Side-chain changes in a minibinder against FolA

Target, bacterial FolA: MKIILYMAMSVNGYIARKNGDEDFLSHKNWETLCDIAKECGCFIIGRKTYEAVQKWGEGYSFDNLEVREGVIITKNSDFKIDGNYMIANSPADAISKLKSKGFEKILVSGGSTVNSAFMKEGLIDEIILNVEPFVLGNGIRLFSEEEFECGLELLESKSLSDGIMQFRYKVKKP

Starting binder, 76 residues: VSREEQARKFARLLEFYRARVLRFLSRKNFDRAAKELEAFREDAEGFLRRYPRAELAEQFREARRELLQAYAEARQ

In silico complex, binder last:
């Protein structure tokens, strides 16, 4: 079982504007997400990230990813959604549901609260970051403020098109 | 990459830019719409250099014509 966190962000670590809009992220970042999701066959996102993409993400949608399973994390037991999604109430619950379906790789792709929840529980094995050549003065950070820290080992860095840098890290376990 | 996968990736590229350009046009943000139109041209032409297929090139030309017309009409 390998759990991969993928996010695109500004140079200074923002994944979205305060209102959830991701209009500063270029097409390459969406294609990267699509490729990783296809490789894993599944993905996990938070309810707020799903809703923001539905509101602002004209031209891309999690509904159209080439995956067998998508999981939305929410504590709201009344949350209803059309489409092929499972609902989970925690990172552990999401992993358990996907593990029971035989997945060996799991994509986690935000938002900031979900990212931090996985990190705090030590569940992330690798982090992949696409860094857009853009600076945003405020917004939603890659991680929400939580008490955790960890070391990373650089596995690969490469230049993508249009000044986007991609970093792949192994998360060091205590 | 299979021919079917190339077509799906190109369709996603077209859908992405169509939606983003039309969103900025609907908000009368013509500078951002123009920037996205240029990015669209660059990305689509790059894709077609890597995968030179007549049917995809025609899809690009039609989509671009449609968006440029929408841009011109929105500025009137």
């Amino acid at each position: 079982m390998k759990i991969i966190l993928y996010m695109a962000m500004s140079v200074n670590g923002y994944i979205a504007r305060k209102n959830g809009d991701e209009d500063f992220l270029s097409h390459k970042n969406w294609e990267t997400l699509c490729d990783i999701a296809k490789e894993c066959g599944c993905f996990i996102i938070g309810r707020k990230t799903y809703e923001a993409v539905q509101k602002w993400g004209e031209g891309y949608s999690f509904d159209n990813l080439e995956v067998r399973e998508g999981v939305i994390i929410t504590k709201n037991s009344d949350f209803k959604i059309d489409g092929n999604y499972m609902i989970a109430n925690s990172p552990a619950d999401a992993i358990s549901k996907l593990k029971s379906k035989g997945f060996e790789k799991i994509l986690v792709s935000g938002g900031s609260t979900v990212n931090s929840a996985f990190m705090k529980e030590g569940l992330i094995d690798e982090i992949i970051l696409n860094v857009e050549p853009f600076v945003l003065g405020n917004g939603i950070r890659l991680f929400s403020e939580e008490e955790f820290e960890c070391g990373l080992e650089l596995l690969e860095s490469k230049s993508l098109s249009d000044g986007i840098m991609q970093f792949r890290y192994k998360v060091k376990k205590p | 990459v299979s021919r079917e996968e190339q077509a799906r990736k190109f369709a996603r590229l077209l859908e992405f830019y169509r939606a983003r350009v039309l969103r900025f046009l609907s908000r009368k943000n013509f500078d951002r719409a123009a920037k996205e139109l240029e990015a669209f041209r660059e990305d689509a032409e790059g894709f077609l250099r890597r995968y030179p297929r007549a049917e995809l090139a025609e899809q690009f030309r039609e989509a671009r014509r449609e968006l440029l017309q929408a841009y011109a009409e929105a500025r009137q």

The binder lays helix 1 across a site combining helical target residues (H27, W30, E31, C34, D35, W56) with loop residues (D23, L25, S26, G59, Y60, E66). The surface mixes aromatic rings with acidic side chains. All structures and binding changes here are computed, not measured. Each mutant is made from the working design, the best so far, and compared with it. Changed residues are always the binder's, and the partners they touch are the target's.

1. E15K and F16H. In helix 1, E15 rests against G59, and F16 sits among S26, H27, W30 and Y60. Predicted outcome: a large loss of affinity. No reliable bound structure emerges. The more polar histidine probably suits this aromatic patch poorly, though the charge reversal may contribute.

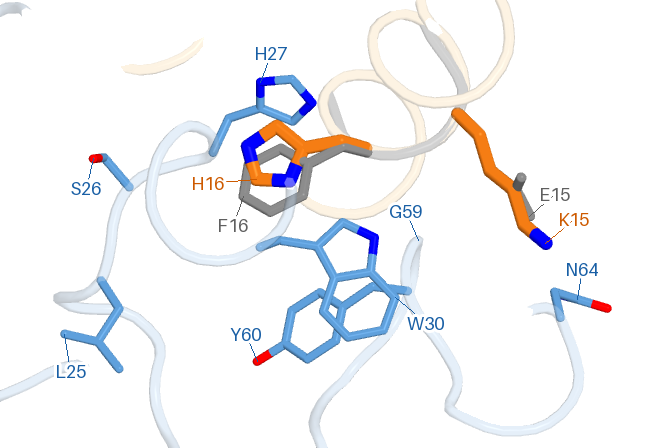
F16H and E15K laid onto the earlier pose near target H27, W30, G59 and Y60, with old side chains gray, new ones orange and target residues blue. Only one of the repeated predictions is pictured each time, with dashes for its possible hydrogen bonds; the text goes by what most predictions agree on, which may be fewer bonds.

2. R8D, E15R and F16V. R8 forms a salt bridge with E66, E15 touches G59, and F16 fills the aromatic patch. Carrying these changes, the binder is severely impaired in predicted binding. Its placement is uncertain. Aspartate likely repels E66, and valine may be too short to replace the ring.

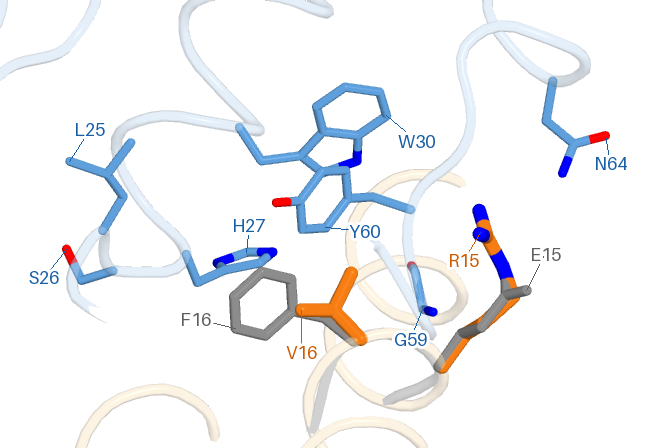
F16V and E15R laid onto the earlier pose near target H27, W30, G59 and Y60.

3. V1M and N29R. Both are loop positions without a steady partner. The pair is worth a look, because it improves predicted binding. R29 bridges to D23, M1 stays clear of the target, and binder K9 loses its bridge to E31. Positive charge beside the acidic loop is the likelier cause, although neither change is tested alone. Both enter the working design.

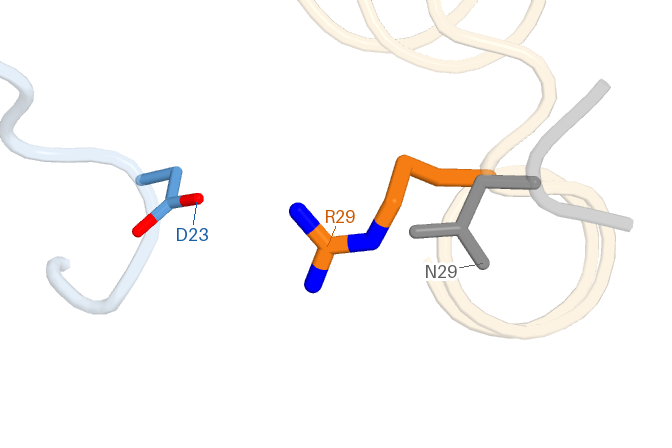
N29R beside target D23.

4. E15R, K28R and E42K. E15 lies on G59, while loop residue K28 and helix 2 residue E42 have no lasting contacts. Should the binder carry all three, its affinity is expected to rise. R15 only grazes G59 and N64, and R28 and K42 find no steady partner. Binder K9 and R12 gain bridges to E31, while R29 loses D23. Trading acids for bases may suit this acidic site. All three are kept.

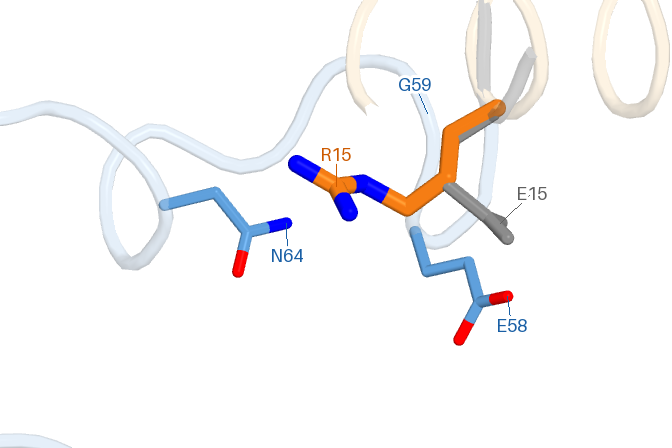
E15R near target E58, G59 and N64.

5. E5N, R8Y, R27M and K42R. In the working design, E5 pairs with K38, R8 with E66 (while close to the like-charged K38), and R27 with D21; K42 is free. Against the target, this mutant is predicted to perform worse. N5 merely brushes K38, Y8 leans on E66, M27 loses contact, and R42 skims D162. Binder K9 also lets go of E31, and R12 of E66. The lost charge pairs plausibly explain the decline.

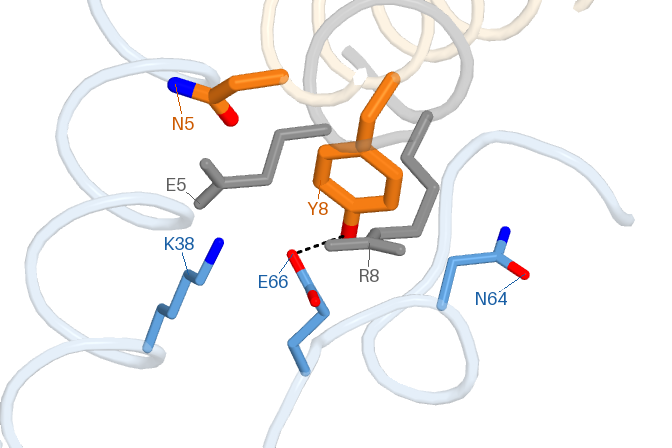
R8Y and E5N near target K38, N64 and E66.

6. E5D, R12Q, R15F and F16V. E5 pairs with K38, R12 bridges E31 and E66 while lying on C34, R15 grazes G59 and N64, and F16 occupies the aromatic patch. These changes leave the modelled hold on the target far looser. No dependable pose is found. Glutamine lacks R12's charge and valine lacks F16's ring, so either could be responsible.

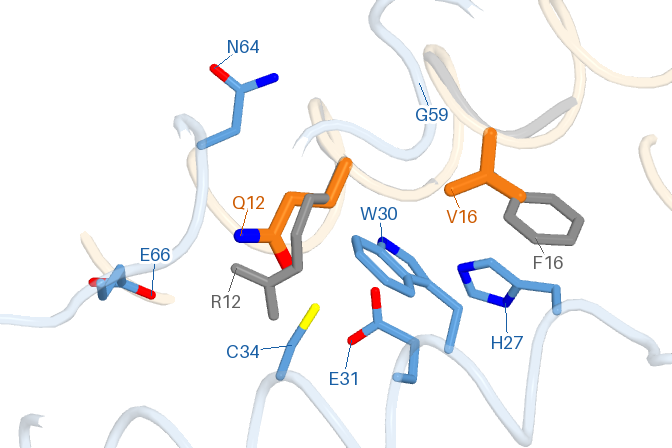
R12Q and F16V laid onto the earlier pose near target H27, W30, E31, C34 and E66.

7. E5R, K9T, R20M and R27Q. E5 pairs with K38, K9 with E31 and D35, and R27 with D21. R20 lies against D23 and hydrogen-bonds to Y60 and the backbone of D23 and L25. Predicted outcome: affinity falls steeply. The binder has no settled position. Methionine cannot donate those hydrogen bonds, and the other changes probably break salt bridges too.

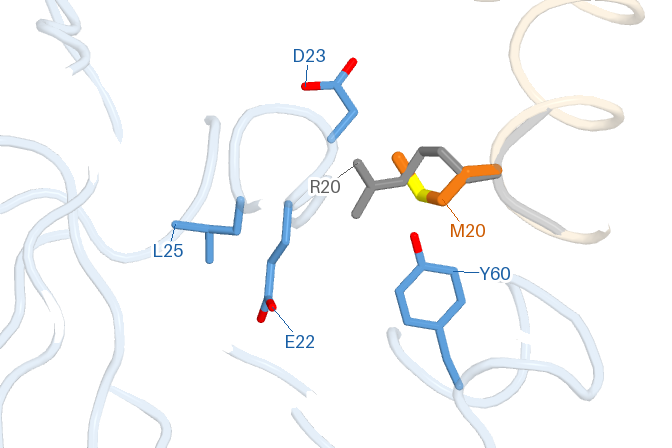
R20M laid onto the earlier pose near target E22, D23, L25 and Y60.

8. E5D, L13K and D43K. E5 pairs with K38, L13 presses against H27, and D43 in helix 2 sits near the like-charged D162. With this set, the binder is heavily impaired in computed binding. The complex is too uncertain to read. Any relief of repulsion at D162 may be outweighed by a charge replacing leucine against H27, or by the shorter acid at position 5.

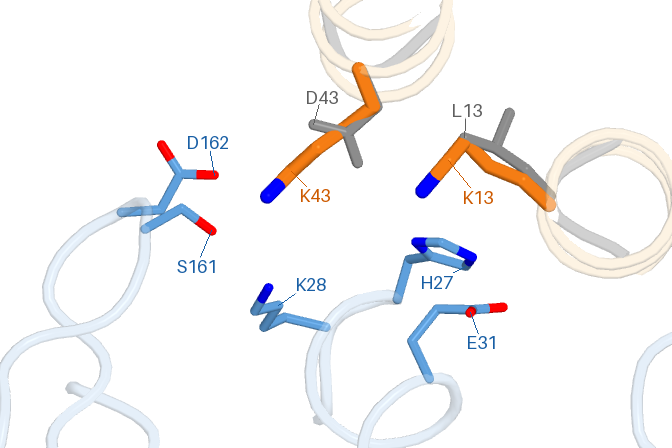
D43K and L13K laid onto the earlier pose near target H27, E31 and D162.

9. R15T, F16S and R23H. R15 lightly touches G59 and N64, F16 sits in the aromatic patch, and R23 bridges D21 while resting on W56. This mutant merits a look, because it sharply impairs predicted binding. No convincing pose remains. Serine likely leaves the patch unfilled, and histidine lacks arginine's reach and dependable charge.

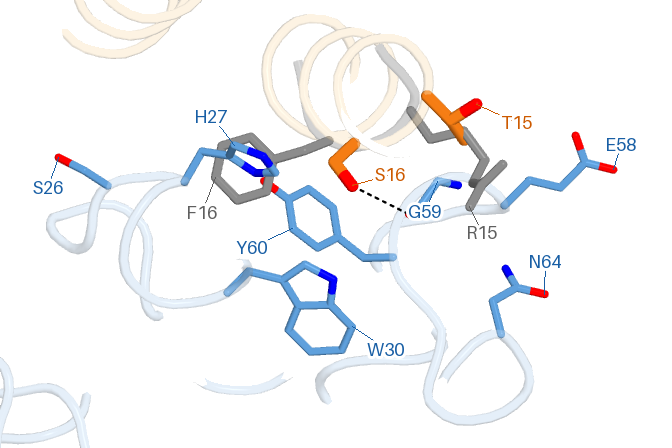
F16S and R15T near target H27, W30, G59 and Y60.

10. Y17N and A19K. Y17 lies against H27, and A19 against Y60. Should the binder carry both, its affinity is expected to drop a long way. Its placement cannot be trusted. Asparagine gives up a broad ring surface, and lysine may crowd a space that suits a methyl group.

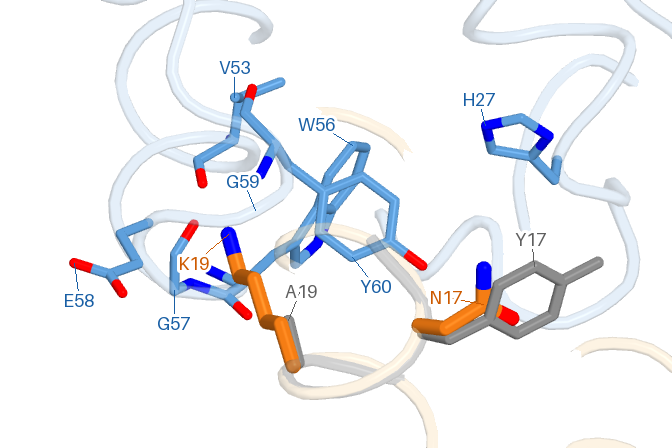
A19K and Y17N laid onto the earlier pose near target H27, W56 and Y60.

11. R12Y, F24Y and R27N. R12 engages E31, E66 and C34, F24 rests on D23, and R27 pairs with D21. In the prediction, this mutant performs far worse than the working design. No clear bound arrangement appears. Removing arginines from acidic partners seems more costly than adding a hydroxyl at position 24, but the effects are not separated.

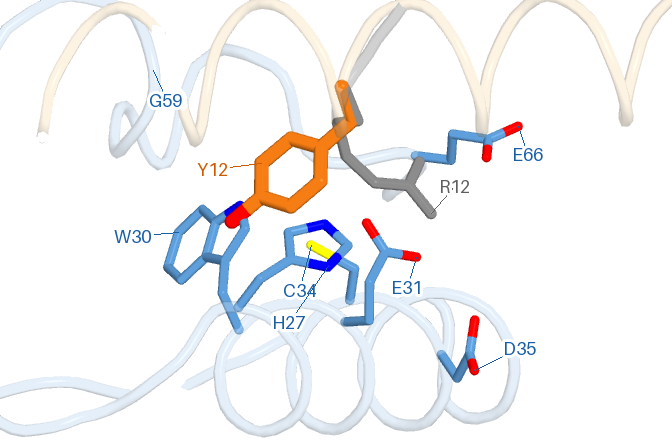
R12Y laid onto the earlier pose near target E31, C34 and E66.

12. R15E, F16I and Y17M. R15 skims G59 and N64, F16 fills the aromatic patch, and Y17 flanks H27. The changes leave the predicted grip much looser. The pose is again unreliable. The starting binder manages with glutamate at position 15, so suspicion falls on the lost rings: hydrophobic character alone may not replace their flat shape.

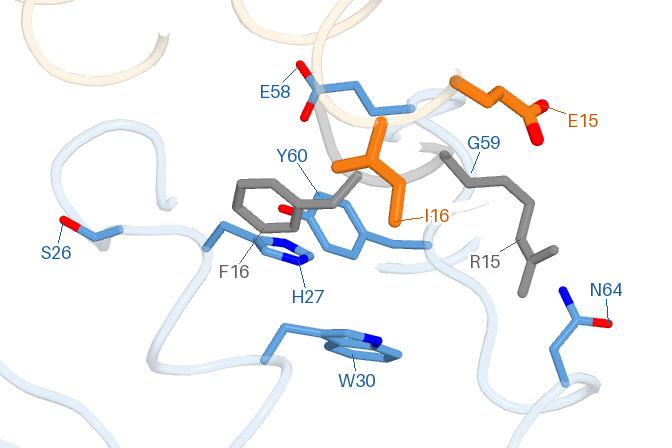
F16I and R15E near target H27, W30, G59 and Y60.

13. A7S, F24H, G46A and R50E. F24 rests on D23, while A7 in helix 1 and G46 and R50 in helix 2 have no steady partners. Predicted outcome: a gain of affinity. H24 still lies on D23, and the others stay off the target. Binder R20 adds a hydrogen bond to the E22 backbone and R29 bridges D21, while R32 loses its bond to the D23 backbone. Histidine may suit this acidic loop, and alanine may steady helix 2, but neither is isolated. All four join the working design.

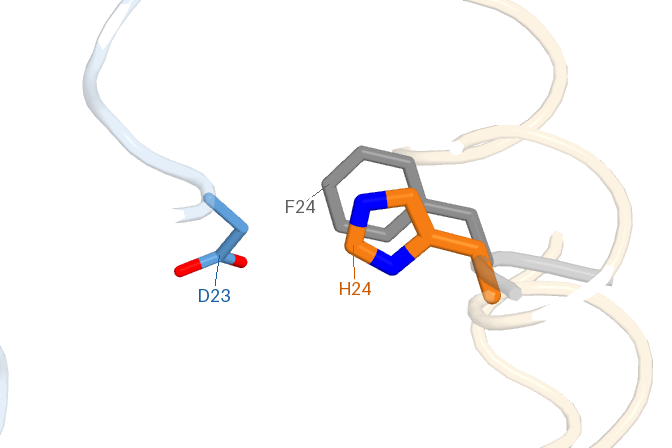
F24H beside target D23.

14. R3Y, Y17H, S26E and R53Y. Only Y17 has a steady partner, H27; R3 and S26 are in helix 1, and R53 is in a loop. Carrying these changes, the binder is greatly impaired in predicted binding. H17 hardly reaches H27, and the rest remain out of contact. The smaller ring may cover H27 poorly, though the contacts do not fully explain so large a fall.

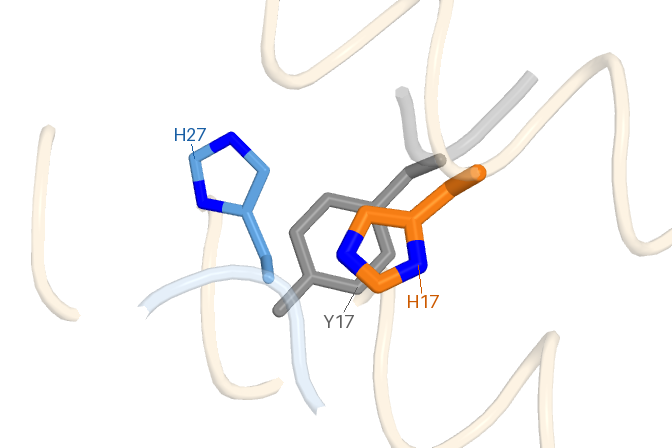
Y17H beside target H27.

15. R8W and K42E. R8 bridges E66 near the like-charged K38, and K42 now pairs with D162. The pair deserves a look, because it strongly impairs modelled binding. W8 lies against E66 without a charge to offer, and E42 loses contact. Binder R15 leaves G59, while R20 gains a hydrogen bond to Y60. The broken salt bridges are the likely cost.

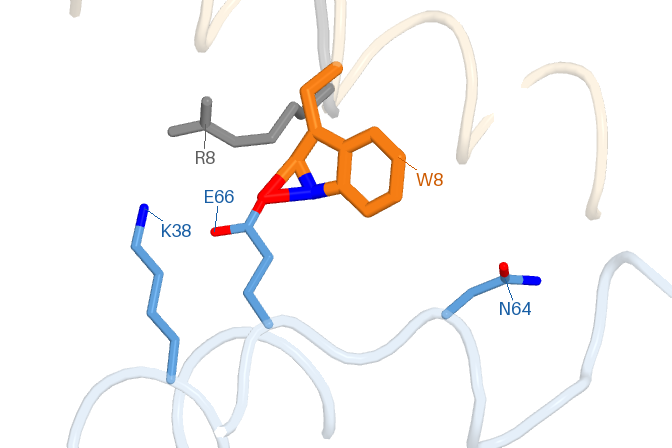
R8W near target K38, N64 and E66.

16. R8F, L13Y, R15Y and Y17L. R8 pairs with E66, R15 rests on G59, and L13 and Y17 both contact H27. Should the binder carry this set, its affinity is expected to fall sharply. No credible pose results. Phenylalanine cannot pair with E66, and exchanging leucine and tyrosine probably spoils the fit around H27.

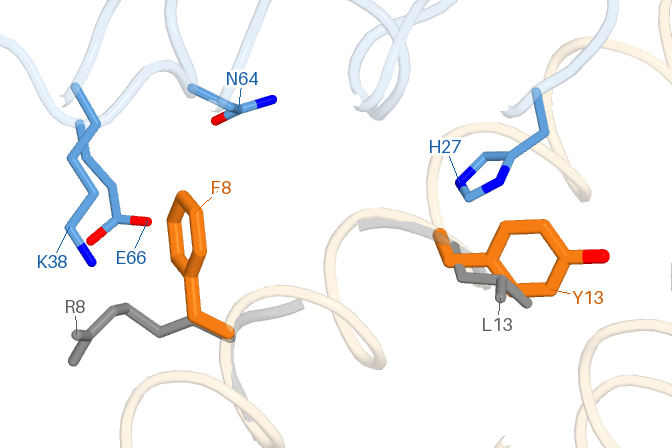
R8F and L13Y laid onto the earlier pose near target H27, K38, N64 and E66.

The best design overall is mutant 13, which carries V1M, A7S, E15R, F24H, K28R, N29R, E42K, G46A and R50E. It is predicted to bind far better than the start, with a confidently modelled interface.

Final binder: MSREEQSRKFARLLRFYRARVLRHLSRRRFDRAAKELEAFRKDAEAFLREYPRAELAEQFREARRELLQAYAEARQ

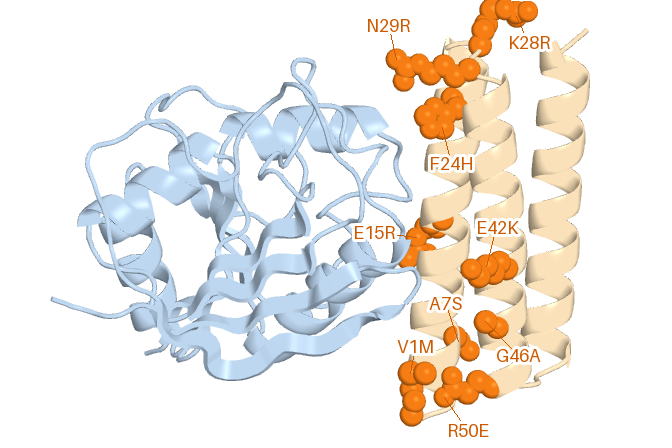
The whole final complex, with the target pale blue, the binder pale orange and side chains that differ from the start as orange spheres.

The predictions favor a nonpolar center on helix 1: binder F16 against target S26, H27, W30 and Y60, binder L13 and Y17 against target H27, and a small A19 against target Y60. Every mutant replacing one of these fares far worse, although each also carries other changes.

Around that center, they favor long basic side chains facing the target's acids. Binder R8, K9 and R12 serve target E31, D35 and E66. Binder R23, R27, R29 and R32 meet target D21 and D23, and R20 hydrogen-bonds to that loop's backbone. Binder K42 pairs with target D162, while the acidic binder E5 answers target K38. Position 15 accepts arginine, and position 24 accepts histidine.

The changes to avoid, by these predictions, are smaller or non-aromatic side chains at binder positions 16 and 17, charge at 13 or 19, and neutral or acidic replacements for the arginines at 8, 12, 20, 23 and 27.